Mutations in a minibinder designed against a bacterial CHY-type domain-containing protein

The target was a bacterial CHY-type domain-containing protein.

Target sequence: MNIHDFHVQGAMIDHHTRCAHYHSSTDIVAIKFRCCQTYYPCYQCHEEETNHSIRVWKKEEFDQKAILCGNCANELTINEYLGRDFCIYCQSAFNPNCQRHYHLYFEMT

Starting binder, the first template: NNHLKMKKRRKKVLKEIRKELEKILKNKGLSNEEIKKRLYKLIEKLKKVMPKLGFIAQVERFAEEGKAREAAEMWLIWVEGLMIPAGP

Predicted complex (target, then binder):
Amino acid sequence: MNIHDFHVQGAMIDHHTRCAHYHSSTDIVAIKFRCCQTYYPCYQCHEEETNHSIRVWKKEEFDQKAILCGNCANELTINEYLGRDFCIYCQSAFNPNCQRHYHLYFEMT
Amino acid sequence: NNHLKMKKRRKKVLKEIRKELEKILKNKGLSNEEIKKRLYKLIEKLKKVMPKLGFIAQVERFAEEGKAREAAEMWLIWVEGLMIPAGP
């Protein structure tokens, strides 16, 4: 699925980067996976579409753009994303439960 | 239906891992090597139902660095997060 200039991989992706696994009104984030440099809406989309393990982003890489806002199509750095439940560019709400899943995508030690 | 069976199996394994991590953390007399041994058994169980998770490498790294109790603490937080079904 193309979201503006960005290609997002996954199952049943809508125009706001929702997927078959997470489809609430605030599920509007896609994550670039460090291991393949590809946007997926969630870890389950990555698991289903790839044959490799997730390699999390290292802390020294947190200034890299790795989050796509599905509402405005701006990319956020990991530092801009962590600890917030909204897009810093368009102020749209992100699902706050994503904060409980950071360890799936990012180094949290 | 196979996806539903895997989701139930994953939830059961996560509950078991949570219980075992809690036991480890309550037993303040366990050595790093004793905790590390238990963590590797739990990693084997997790890999059978969720083989592609990247955070396992962080748990393994801490256990090998003599920080197995810290690895158990972090893993408990992460497994509780995985049991929350909402949000990517």

All structures and outcomes reported here came from computed predictions of the interface, and no affinities were measured.

1. The first mutant changed M to Y at position 74, in binder helix 4, where methionine had rested against target T109. The mutation was predicted to be harmful. The mutant could not be placed reliably on the target, but a rigid ring may have fitted poorly where a flexible chain had been.

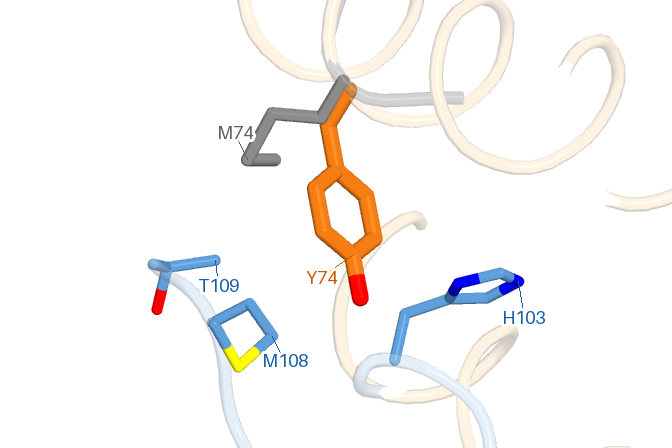
M to Y at position 74, overlaid on the template pose, with the old side chain gray, the new one orange and target H103, M108 and T109 blue. Throughout, dashed lines are the polar contacts of just the one model drawn; a bond that most other predictions lack is treated as absent in the text.

2. K was changed to R at loop position 52. Lysine had touched target E47, H52 and S53 and hydrogen-bonded to the backbones of E47, T50 and I54. This was predicted to be harmful, and no dependable complex emerged. Since the charge was preserved, the site probably suited lysine's compact amine better than a broad guanidinium group.

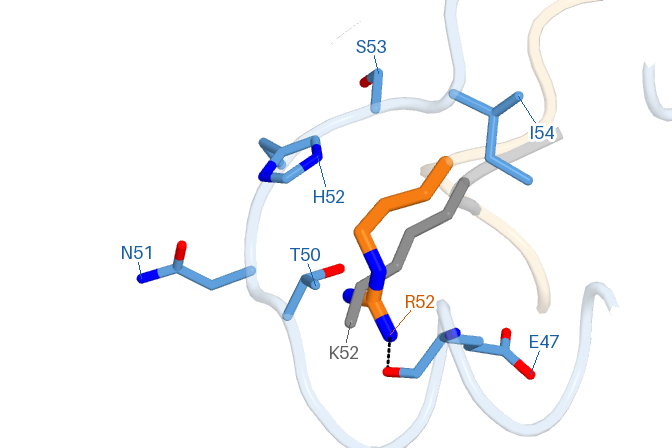
K to R at position 52, with target E47 and T50 through I54.

3. P to G at position 85 altered a residue in the binder's C-terminal loop that had only grazed target Y22. It was predicted to be harmful. The binding mode became uncertain, perhaps because proline had stiffened a tail that glycine left too mobile.

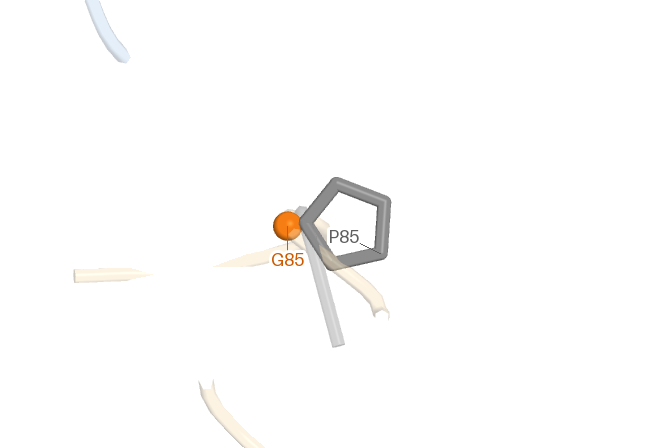
P to G at position 85, with no target residue near enough to be drawn.

4. G to Q at position 54, in helix 3, added a side chain where glycine had brushed target I54 and V56. The change was predicted to be harmful. No reliable pose resulted, though glutamine may have obstructed the close approach of the two backbones.

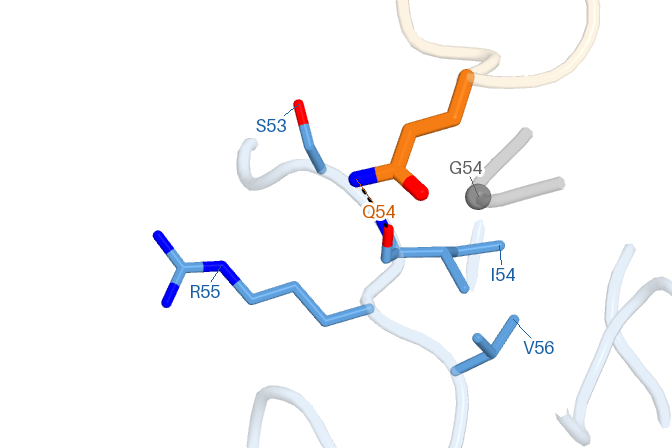
G to Q at position 54, beside target S53 through V56.

5. F to Y at position 55 added a hydroxyl to a helix 3 ring that lay against target H103 and L104. This was predicted to be very helpful, and the mutant became the template. Tyrosine kept both contacts, while binder L53 gained packing with target Y43 and L104, and binder Q58 gained a hydrogen bond to the target T109 backbone. The hydroxyl had no evident hydrogen-bond partner on the target, so the benefit may have come from better seating of its neighbors.

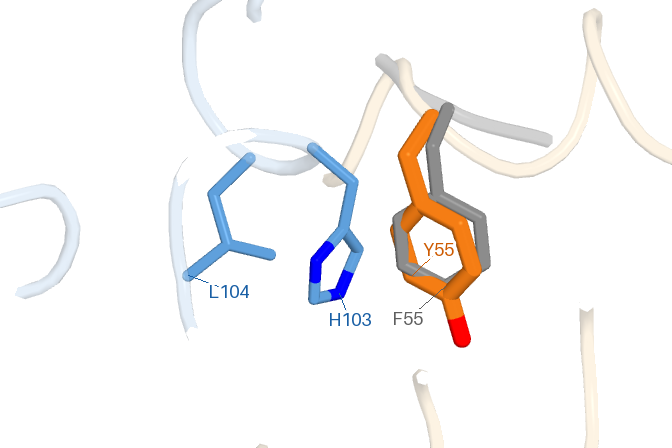
F to Y at position 55, with target H103 and L104.

6. Y to S at position 55 was combined with G to I at position 87, in the tail. Tyrosine had covered target H103 and L104, and the glycine backbone had hydrogen-bonded to target H101. The pair was predicted to be harmful. Serine touched and hydrogen-bonded to H103, but neither it nor binder L53 reached L104, and isoleucine merely leaned on H101. Either loss could have contributed.

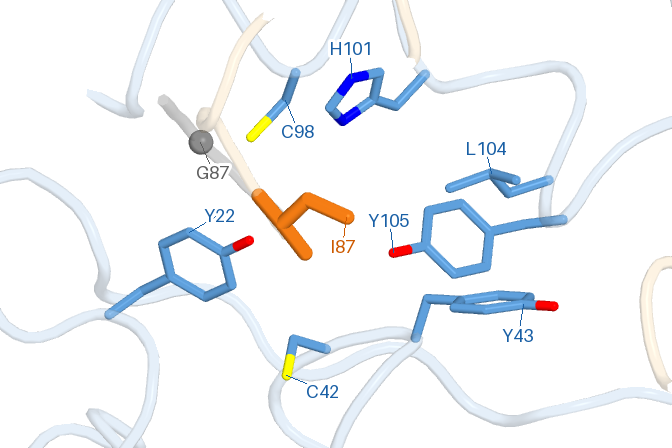
G to I at position 87, near target Y22, C98 and H101.

7. This mutant carried L to V at loop position 53 and G to D at position 81 in helix 4. Leucine had contacted target Y43 and L104, and glycine had made a backbone hydrogen bond to target H101. Together the mutations were predicted to be harmful. The shorter valine had no stable contact, and aspartate exchanged the H101 bond for a salt bridge with target R100, which apparently did not compensate.

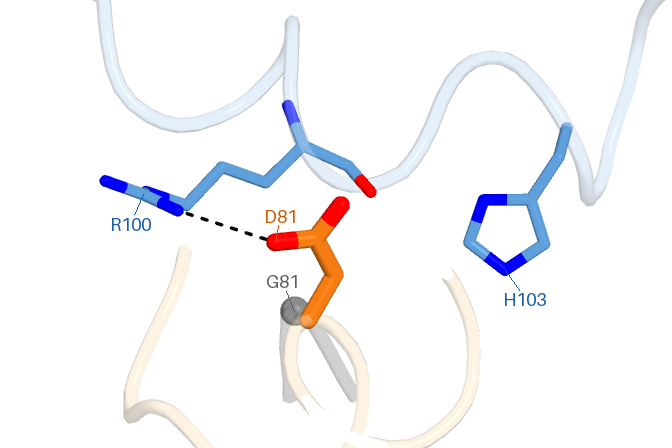
G to D at position 81, with target R100 and H103.

8. Q to L at position 58, in helix 3, accompanied M to K at position 74. Glutamine had touched target E107 and T109 and hydrogen-bonded to M108 and T109, while methionine had also touched T109. The combination was predicted to be harmful. Lysine gained a bond to the T109 backbone, but leucine kept only the E107 contact. Binder L53 lost its packing and binder R61 its bond to T109. Disruption of the polar network at the target's C-terminus was a plausible cause, although neither mutation was tested alone.

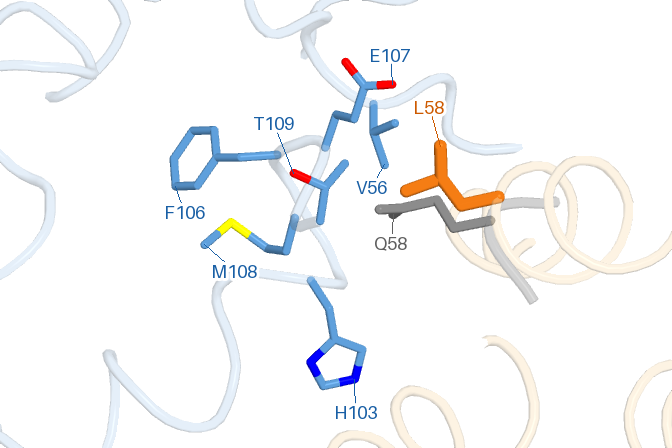
Q to L at position 58, near target E107, M108 and T109.

9. Y to H at position 55 replaced the ring lying across target H103 and L104. The substitution was predicted to be harmful. Histidine reached only H103, binder L53 lost L104, and binder Q58 lost its contact with target E107 and its bond to the T109 backbone. A smaller, more polar ring seemed less able to support this patch.

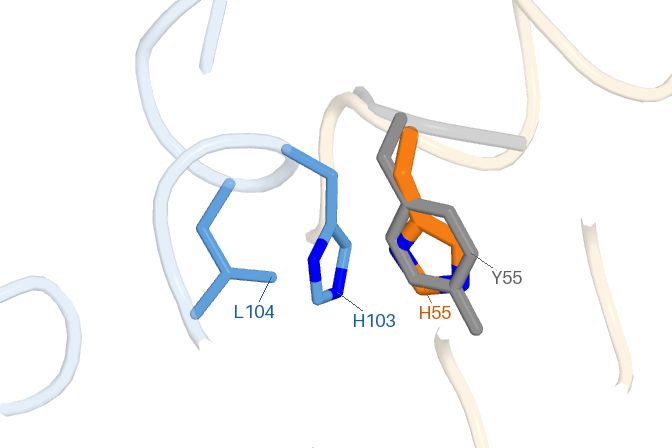
Y to H at position 55, with target H103 and L104.

10. F to A at position 62 removed a helix 3 ring that had touched target T109. This was predicted to be harmless, leaving the design about level with the template, which was retained. Alanine made no lasting contact, suggesting that the ring had contributed little.

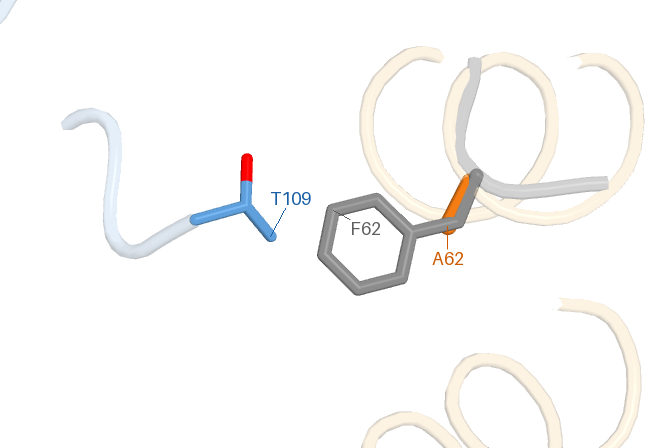
F to A at position 62, beside target T109.

11. R to Y at position 10, in helix 1, was paired with W to Y at position 78, in helix 4. Arginine had formed a salt bridge with target E47, and tryptophan had contacted target H103 and T109. The pair was predicted to be very harmful, and no trustworthy pose was obtained. Weakening two separate patches at once may have been responsible, but the individual effects could not be separated.

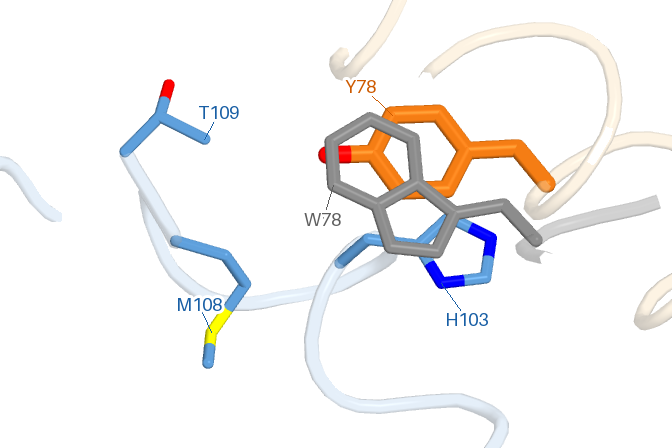
W to Y at position 78, with target H103, M108 and T109.

12. M to Q at loop position 50 was made with P to L at terminal position 88. Methionine had skimmed target Y43, while proline had touched target Y22, C42 and C98 and bonded through its backbone to H101. These mutations were predicted to be harmful. Glutamine stayed marginal, and leucine kept the H101 bond while settling among target V29, I31, Y81, C98 and Y105. Binder G87 switched its backbone bond from target H101 to D27. The contacts did not clearly explain the outcome, though losing proline's rigidity may have mattered.

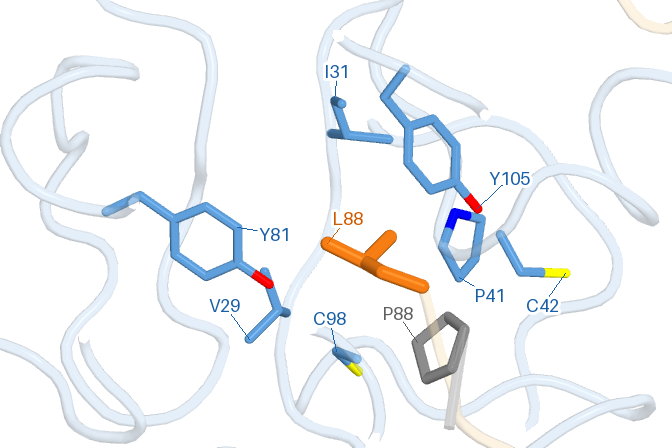
P to L at position 88, among target V29, I31, Y81, C98 and Y105.

13. I to Y at position 77, in helix 4, was combined with G to N at position 87. Isoleucine had lacked a stable target contact, and the glycine backbone had bonded to target H101. The pair was predicted to be helpful, and both mutations entered the template. Tyrosine packed against and hydrogen-bonded to target R100. Asparagine touched target Y22 and D27 and bonded to the backbones of D27, I28 and V29, while binder A86 took up a bond to H101. Asparagine's amide could pair with exposed backbone as isoleucine could not, but either new residue may have supplied the gain.

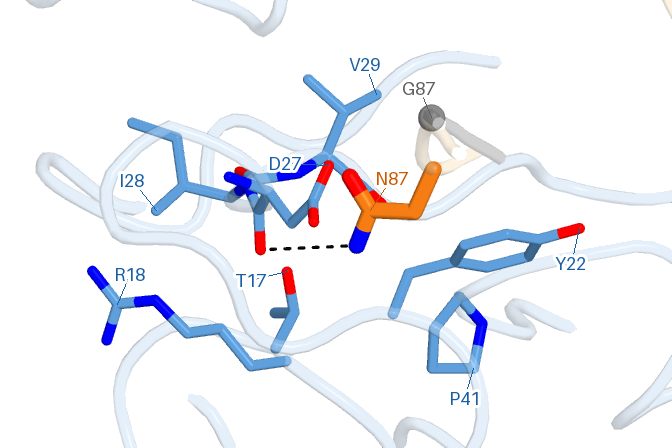
G to N at position 87, with target Y22, D27, I28 and V29.

14. Y to L at position 55 came with P to S at position 88. Tyrosine had contacted target H103 and L104, and proline in this template had nestled against target V29, I31, C98 and Y105. This combination was predicted to be very harmful. With no credible pose available, the loss of both an aromatic anchor and a rigid, nonpolar tail end was only a tentative explanation.

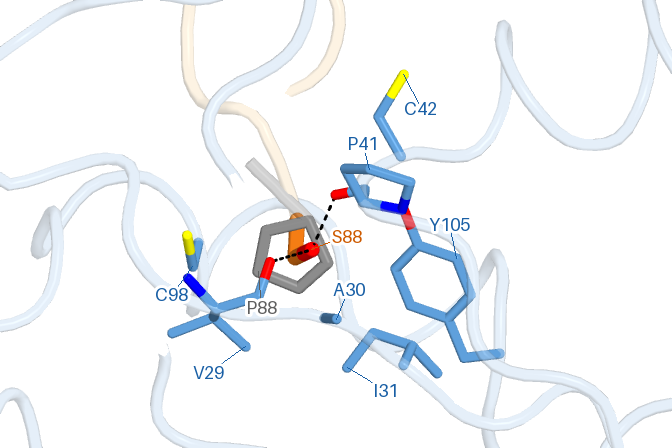
P to S at position 88, near target V29, I31, C98 and Y105.

15. K to Y at position 7, in helix 1, and L to F at position 46, in helix 2, replaced residues with no persistent target contact. They were predicted to be helpful and were carried into the template. Tyrosine lay against target Q44 and hydrogen-bonded to E48, which binder H3 now also touched. The tail added contacts with target V29 and Y105. Tyrosine probably extended the interface, although phenylalanine, which stayed out of it, might have improved the binder's internal packing.

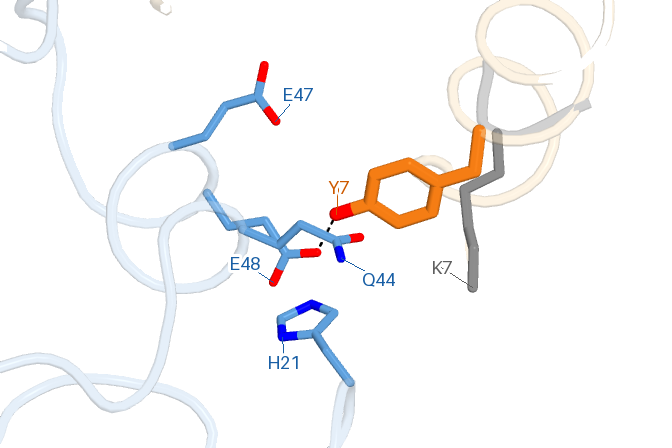
K to Y at position 7, with target H21, Q44, E47 and E48.

16. Y to L at position 40, in helix 2, was paired with W to Y at position 78. The former had no regular target partner, while tryptophan had touched target H103, M108 and T109 and made a backbone bond to H103. The mutations were predicted to be harmless, with no clear gain, and were not kept. Leucine remained outside the interface, and the new tyrosine kept only the H103 packing. Binder R10 lost its salt bridge and binder Y7 its hydrogen bond, perhaps offset by binder H3 touching target A11 and A20 and bonding to E48. This hinted that the position 10 mutation had contributed to the harm in mutant 11, though the templates differed and the salt bridge itself appeared dispensable here.

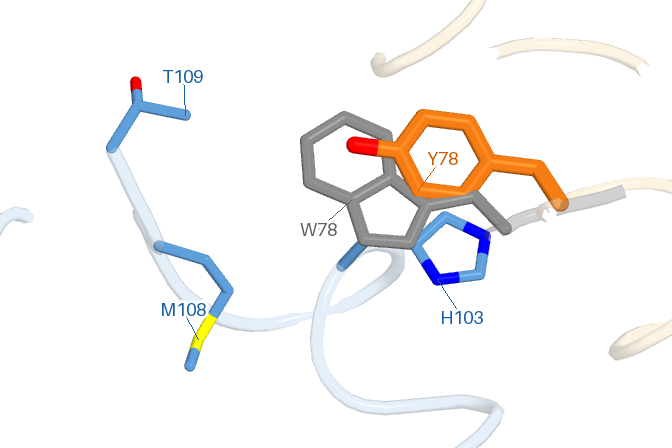
W to Y at position 78, beside target H103, M108 and T109.

The best design was mutant 15, predicted to be far better than the start and to form a well-defined interface. It carried K to Y at position 7, L to F at 46, F to Y at 55, I to Y at 77 and G to N at 87.

Final binder: NNHLKMYKRRKKVLKEIRKELEKILKNKGLSNEEIKKRLYKLIEKFKKVMPKLGYIAQVERFAEEGKAREAAEMWLYWVEGLMIPANP

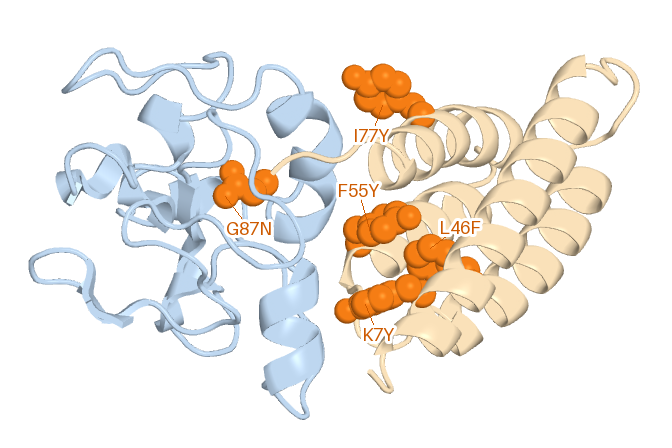
The final complex, with the target pale blue, the binder pale orange and side chains that differ from the start as orange spheres.

Against this target, the predictions most clearly favored tyrosine at binder position 55, spanning target H103 and L104, with lysine at 52 and glycine at 54 alongside the target backbone and proline at 85 in the tail. Paired mutations gave less direct support to leucine at 53, a hydrogen-bonding glutamine at 58, glycine at 81 and proline at 88. They also favored side chains that combined packing with hydrogen bonding: tyrosine at 7 for target Q44 and E48, tyrosine at 77 for target R100, and asparagine at 87 for the target backbone around D27 to V29. Smaller residues were tolerated at binder position 62 and, in one setting, 78. The predictions disfavored smaller or nonaromatic residues at 55, arginine at 52, glutamine at 54, tyrosine at 74 and replacement of the tail prolines.